Researcher: The target is a DUF1488 domain-containing protein from Oxalobacteraceae.

Target sequence: MIEYKGYRISVSALEQTWGFAFGEWNGAYRIWQTDNPEPIQGVVEGSAPSAYEAERKALRVVKFAIDDAIRRSGEHLRSALQHPDERLVF

Starting minibinder: SELENDIMNARQHAQNLIKVEKEIKKTKSSKKLKQLKKFIGEGVLAIAKLILKHPGHKERFFSIIKETLSAYSEEFYKEVKKLVIEKIKEAQ

Predicted structure:
Amino acid sequence: MIEYKGYRISVSALEQTWGFAFGEWNGAYRIWQTDNPEPIQGVVEGSAPSAYEAERKALRVVKFAIDDAIRRSGEHLRSALQHPDERLVF
Amino acid sequence: SELENDIMNARQHAQNLIKVEKEIKKTKSSKKLKQLKKFIGEGVLAIAKLILKHPGHKERFFSIIKETLSAYSEEFYKEVKKLVIEKIKEAQ
Repeated sequence: MIEYKGYRISVSALEQTWGFAFGEWNGAYRIWQTDNPEPIQGVVEGSAPSAYEAERKALRVVKFAIDDAIRRSGEHLRSALQHPDERLVF
Repeated sequence: SELENDIMNARQHAQNLIKVEKEIKKTKSSKKLKQLKKFIGEGVLAIAKLILKHPGHKERFFSIIKETLSAYSEEFYKEVKKLVIEKIKEAQ
């Protein structure tokens, strides 16, 4: 488990044991926020040739998603300060 | 934990079942259709094995399967659920 910008991240790999991508792996993740005991969890789209690569991919995807979420919060605040409420009449 | 990984693996099996169902819908070859229907059986069995491995947690497994499959098709969810239950019964 690692900590990243206030989130705690755990990754794992799931082997595909049947079907189209037999013998390949999908990365899985669990993400905890400081104040929430319920993790955000899921499986990364796209398979990888090994458990190691699947976990690396999952961690990359999670870190990018966290960075994106933080950036959107900052952009929202900046936009509100730069664009006064247009509903205010003259 | 092994339980949490197996819950996520059940979700992945459900996602893969959707992919197989989509191929069934667009396939015209009777030979390929037989192969795809065999894949359905294999995916159902994979899910049933995970549920049997964790007998006190059936609700969690069926919840993740419902969430995943119902987003694609309620009818397909009901079909898969029925098949999983049948496989669990056969093993008991």

Modeller: All the structures and binding effects described here are computed predictions, not measurements.

Researcher: What does N5Q do in the binder's first helix?

Modeller: It gives a better predicted binder and becomes the baseline. N5 hydrogen-bonds to target S12 and R30, whereas Q5 only grazes S12, A13 and L14. The benefit may arise elsewhere: binder R11 now rests against target G42 and V43, and binder Q12 bonds to the backbone of target L14, although binder N9 loses touch with L14.

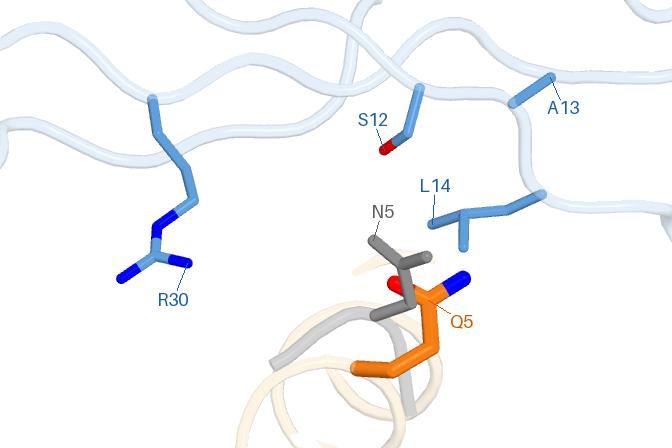
N5Q, with the old side chain gray, the new one orange, and target S12, A13, L14 and R30 blue. Only one of the repeated predictions is pictured each time, with dashes for its possible hydrogen bonds; a bond that most other predictions lack is treated as absent in the text.

Researcher: And Q15L, further along that helix?

Modeller: Predicted binding is about the same, so Q15 stays. Glutamine lies against target V43 and hydrogen-bonds to its backbone, while leucine hardly reaches it. Binder K19 also loses its bond to the backbone of target E45, but a new one between binder N16 and target Q16 may compensate.

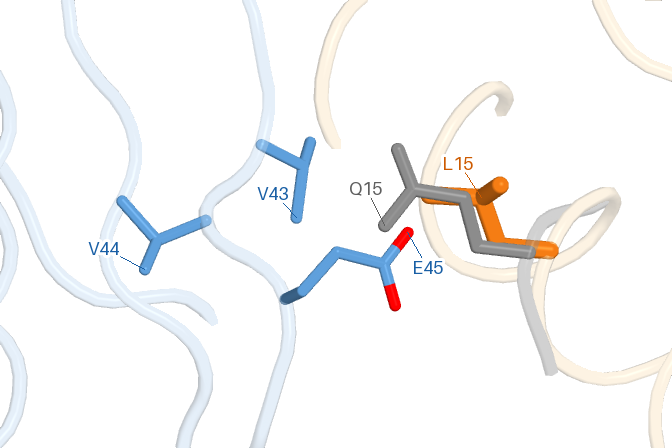
Q15L beside target V43, V44 and E45.

Researcher: What about G43F, in the binder's second helix?

Modeller: That variant is a far poorer predicted binder and is dropped. Glycine just brushes target W18, and with phenylalanine the binder cannot be placed reliably. A plausible reading is that a large ring has no room where the helix passes so near the target's loop.

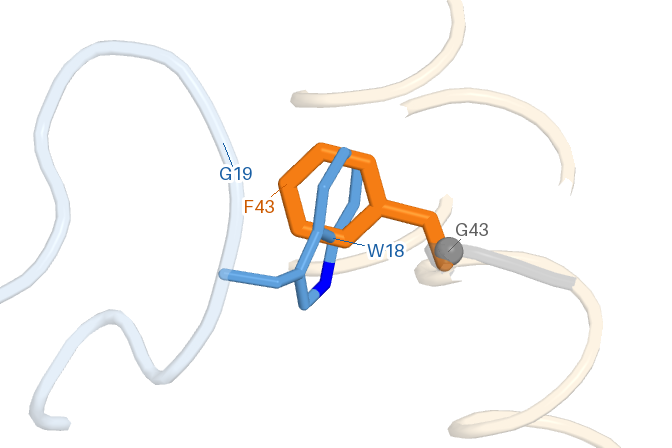
G43F overlaid on the baseline pose, with target W18 and G19.

Researcher: How does M8H fare in the first helix?

Modeller: It makes a much poorer predicted binder, so M8 stays. Methionine lies across target strand residues A28, Q41 and G42, while the histidine variant has no dependable modelled position. A rigid, polar ring probably suits this patch less than a flexible, nonpolar chain does.

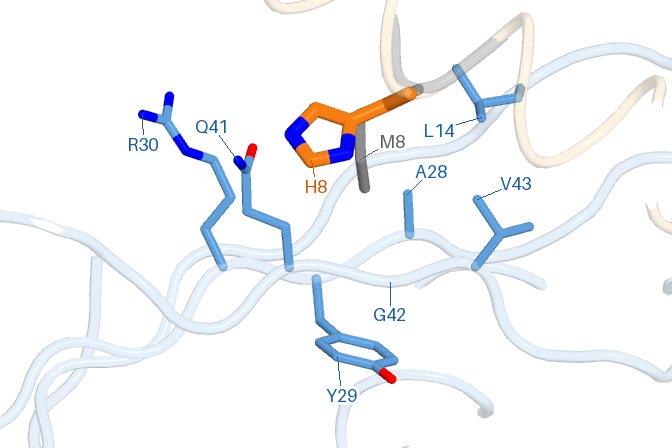
M8H overlaid on the baseline pose, near target A28, Q41, G42 and V43.

Researcher: What happens with L36Y in the second helix?

Modeller: This is a better predicted binder, and the baseline now carries N5Q and L36Y. Both side chains contact target F20. Tyrosine may offer that loop residue a broader, aromatic surface, though it gains no new partner.

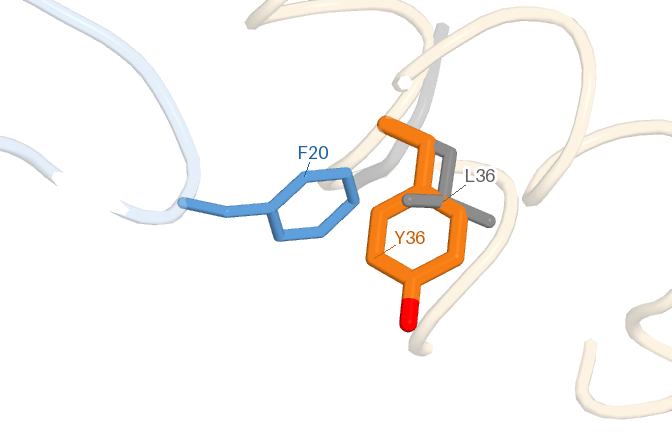
L36Y beside target F20.

Researcher: And tyrosine further along that helix, E42Y?

Modeller: The result is a far poorer predicted binder, and E42 is retained. Either residue touches target W18, but the variant loses contacts elsewhere: binder M8 with target Q41, and binder R11 with target G42 and V43. The bulky ring may shift the binder away from the strands.

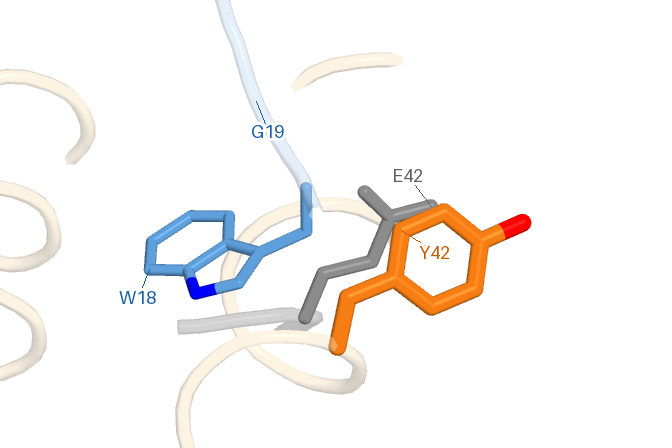
E42Y with target W18 and G19.

Researcher: Back in the first helix, what does Q12L change?

Modeller: It is a comparable predicted binder, so the baseline stands. Leucine keeps glutamine's packing against target L14, N26 and V43 but cannot form its hydrogen bonds to N26 and the L14 backbone. Binder R11 and Q15 also lose contacts. This may be offset by binder Q5, which now bonds to target S12 and the A13 backbone and leans on L14.

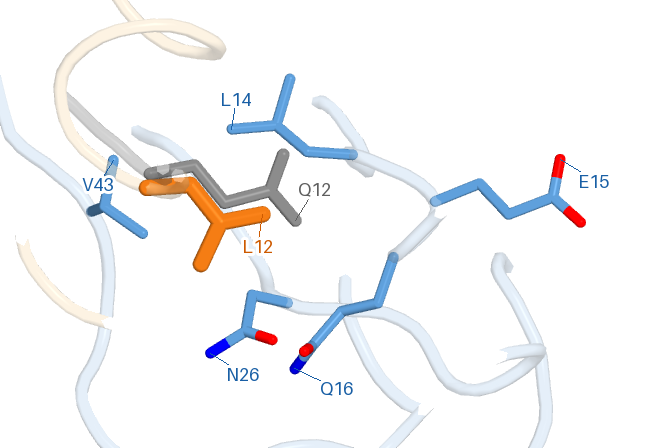
Q12L among target L14, N26 and V43.

Researcher: What about L17Y in the same helix?

Modeller: It is a poorer predicted binder and is set aside. Leucine and tyrosine both sit against target W18, so the contacts don't explain the difference.

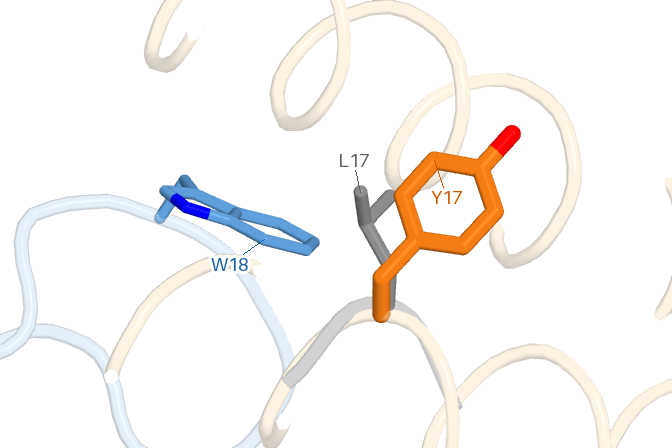
L17Y next to target W18.

Researcher: And a smaller residue there, L17V?

Modeller: Predicted binding is essentially unchanged, and L17 remains. Valine still reaches target W18. Together, these swaps suggest that a modest aliphatic side chain suffices here, while tyrosine may be too large or too polar.

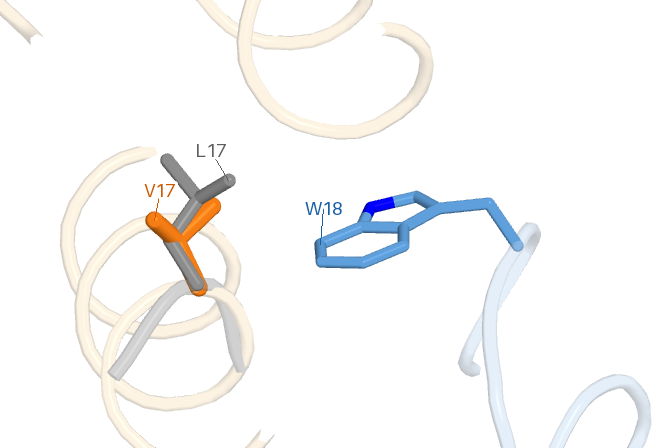
L17V next to target W18.

Researcher: Returning to binder position 12, how does Q12H do?

Modeller: Histidine makes a poorer predicted binder, so glutamine stays. It keeps the packing and the bond to target N26 and adds contact with target Q16, but loses the L14 backbone bond. Leucine loses that too without penalty, so ring shape is a likelier cause. Binder Q5 and N9 gain contacts, while binder R11 leaves target G42 and V43 and binder Q15 loses its backbone bond to V43.

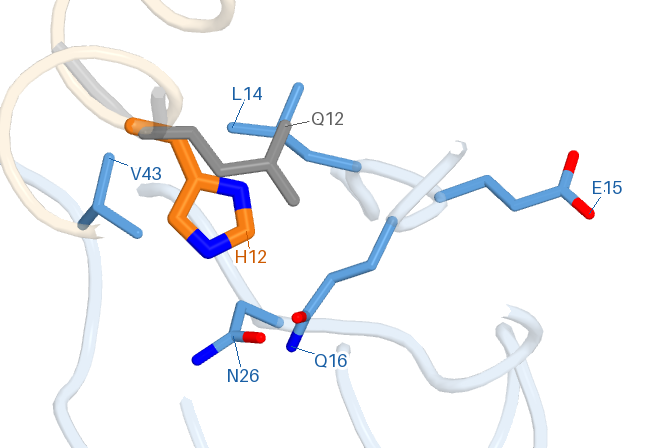
Q12H among target L14, Q16, N26 and V43.

Researcher: What does the neighbouring swap H13I do?

Modeller: It yields a far poorer predicted binder and is not kept. Histidine hydrogen-bonds to target W18, which isoleucine can only lie against. Binder Y36 loses target F20 and binder F39 loses W18, although binder N16 gains a bond to target Q16. The histidine's bond may hold the loop in position for the second helix.

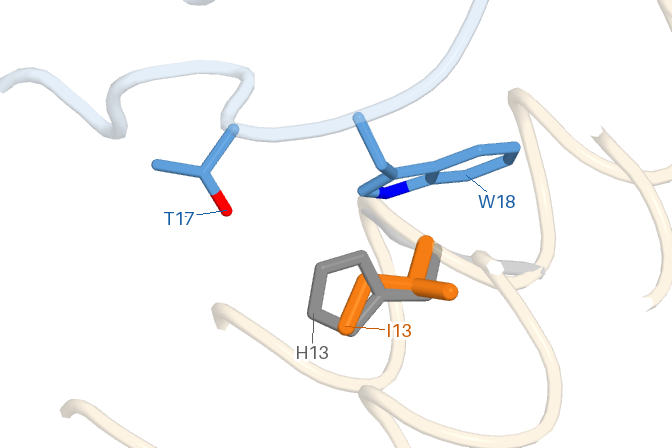
H13I with target T17 and W18.

Researcher: And reversing a charge late in the first helix, with E23R?

Modeller: The variant is neither a better nor a poorer predicted binder, so E23 stays. Both residues touch target F20, perhaps through the nonpolar stretch of their side chains, which would make the charge less important.

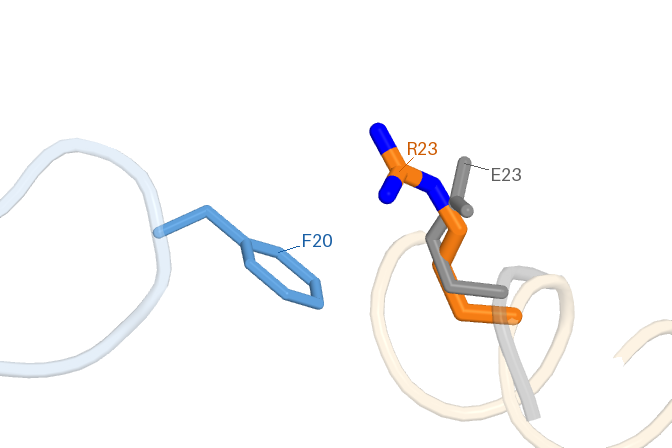
E23R beside target F20.

Researcher: What comes of Q15F in the first helix?

Modeller: A poorer predicted binder, which leaves the baseline as it is. Phenylalanine contacts target V43 and E45 but gives up the V43 backbone bond. Binder E4, Q12 and N16 gain contacts, while binder R11 loses target G42 and binder F39 loses target W18. Since leucine is tolerated without the backbone bond, the ring's bulk may be what disturbs the fit.

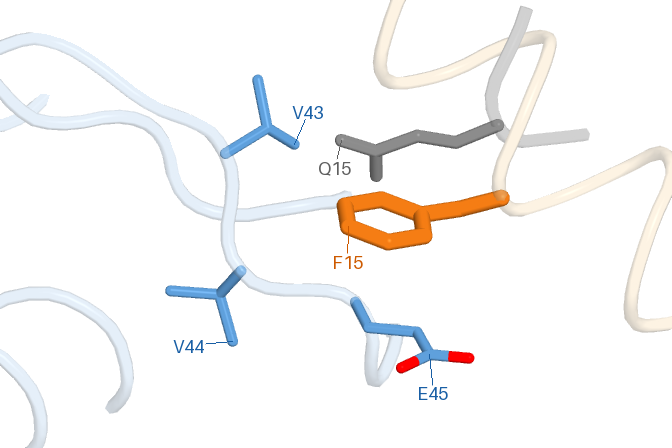
Q15F beside target V43, V44 and E45.

Researcher: How about M8L, facing the target's strands?

Modeller: Leucine gives a better predicted binder, so M8L joins N5Q and L36Y in the baseline. It keeps methionine's contacts with target A28, Q41 and G42 and adds V43. Binder Q5 also bonds to target S12, and binder Q5 and N9 settle against target L14. The branched, nonpolar chain seems to seat the helix more snugly.

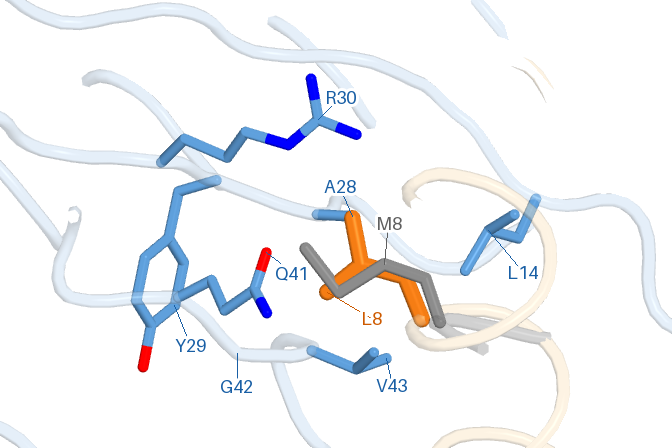
M8L near target A28, Q41, G42 and V43.

Researcher: What does F39Y do in the second helix?

Modeller: It is a similar predicted binder, and F39 is retained. Both rings lie against target W18, G19 and F20, and the added hydroxyl finds no new partner.

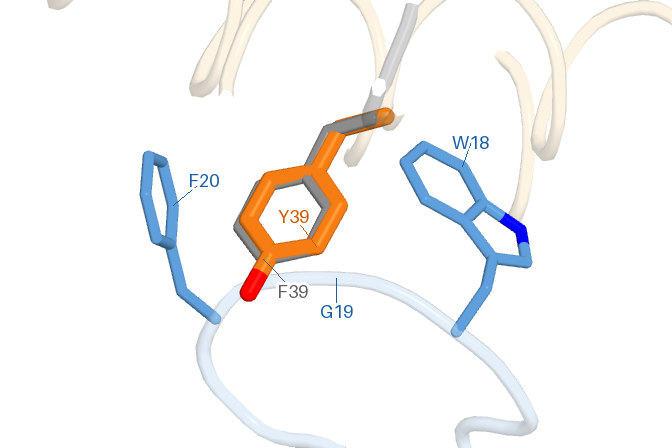
F39Y with target W18, G19 and F20.

Researcher: And F39L?

Modeller: That swap produces a poorer predicted binder and is dropped. Leucine keeps target F20 but loses W18 and G19, and binder Q5, N9 and Q12 lose contacts on the strands. With tyrosine tolerated, the position appears to need a ring's breadth to span the loop.

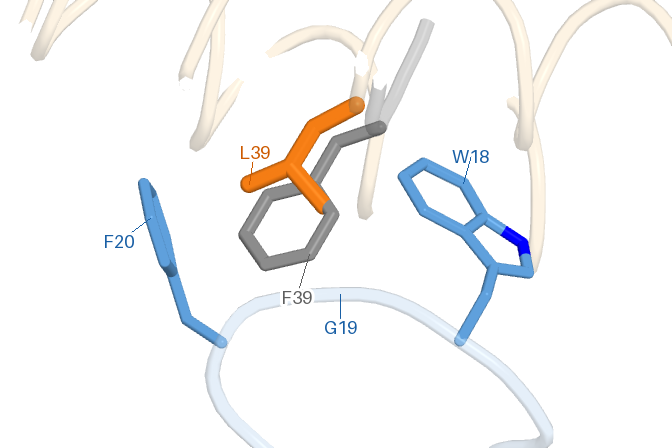
F39L with target W18, G19 and F20.

Researcher: What about V20I in the first helix?

Modeller: The variant is a much poorer predicted binder, so V20 stays. Both residues contact target W18 and F20, and the only loss is binder Q15's packing against target V43. That hardly explains so large an effect, though the extra carbon may crowd a tight space.

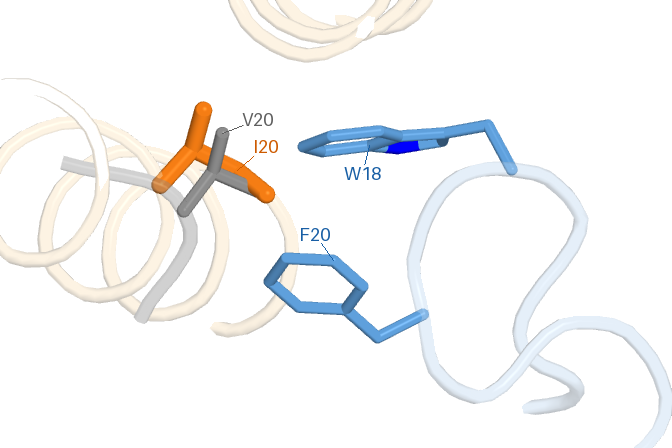
V20I with target W18 and F20.

Researcher: How does L8N compare with the baseline?

Modeller: It is a far poorer predicted binder, and leucine is kept. Asparagine retains target V43 but loses A28, Q41 and G42. Binder Q5 lets go of target S12 and L14, and binder E4 trades contact with target R30 for a bond to Q41. As with histidine, polarity seems ill suited to this patch.

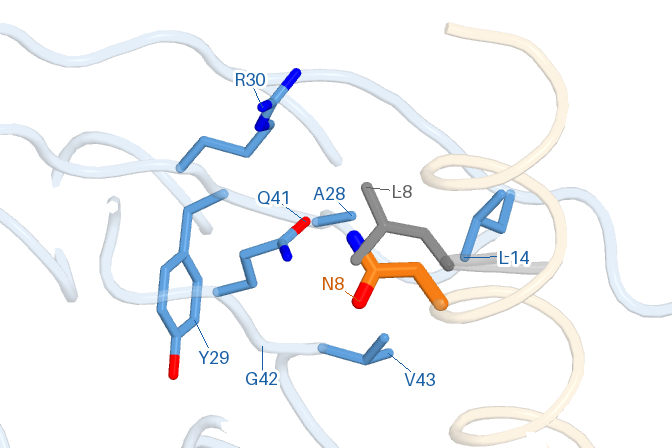
L8N near target A28, Q41, G42 and V43.

Researcher: And H13T, facing the target's loop?

Modeller: Threonine gives a much poorer predicted binder, so H13 remains. Despite its hydroxyl, it touches target W18 without a hydrogen bond, and binder Q5 and N9 lose their hold on the strands. Both replacements here lose the W18 bond, suggesting that histidine's reach and bonding geometry matter.

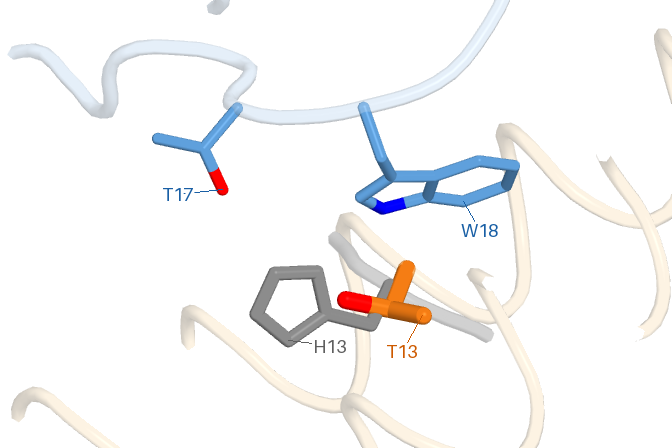
H13T with target T17 and W18.

Researcher: Which design ranks highest overall?

Modeller: The one carrying N5Q, M8L and L36Y. It is a far better predicted binder than the start, with a confidently modelled interface.

Final sequence: SELEQDILNARQHAQNLIKVEKEIKKTKSSKKLKQYKKFIGEGVLAIAKLILKHPGHKERFFSIIKETLSAYSEEFYKEVKKLVIEKIKEAQ

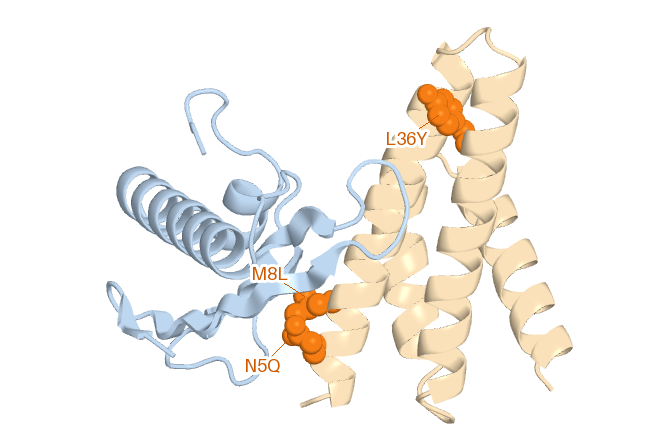
The final complex, with the target pale blue, the binder pale orange, and the side chains from N5Q, M8L and L36Y as orange spheres.

Researcher: What does this target want from a binder?

Modeller: The predictions favor a binder that covers both the target's strands and its W18 to F20 loop. Against the strands, they prefer nonpolar leucine at binder position 8 and glutamine over asparagine at 5. Binder positions 12 and 15 accept glutamine or leucine. Around the loop, they favor a hydrogen-bonding histidine at binder position 13, leucine or valine at 17, valine at 20, tyrosine at 36 and an aromatic ring at 39, while 23 tolerates either charge.

The swaps to avoid in the binder, by these predictions, are polar residues at 8, isoleucine or threonine at 13, leucine at 39, and rings like those tried at 12, 15, 17, 42 and 43. Extra bulk near target W18 looks especially costly, even the small step from valine to isoleucine at binder position 20.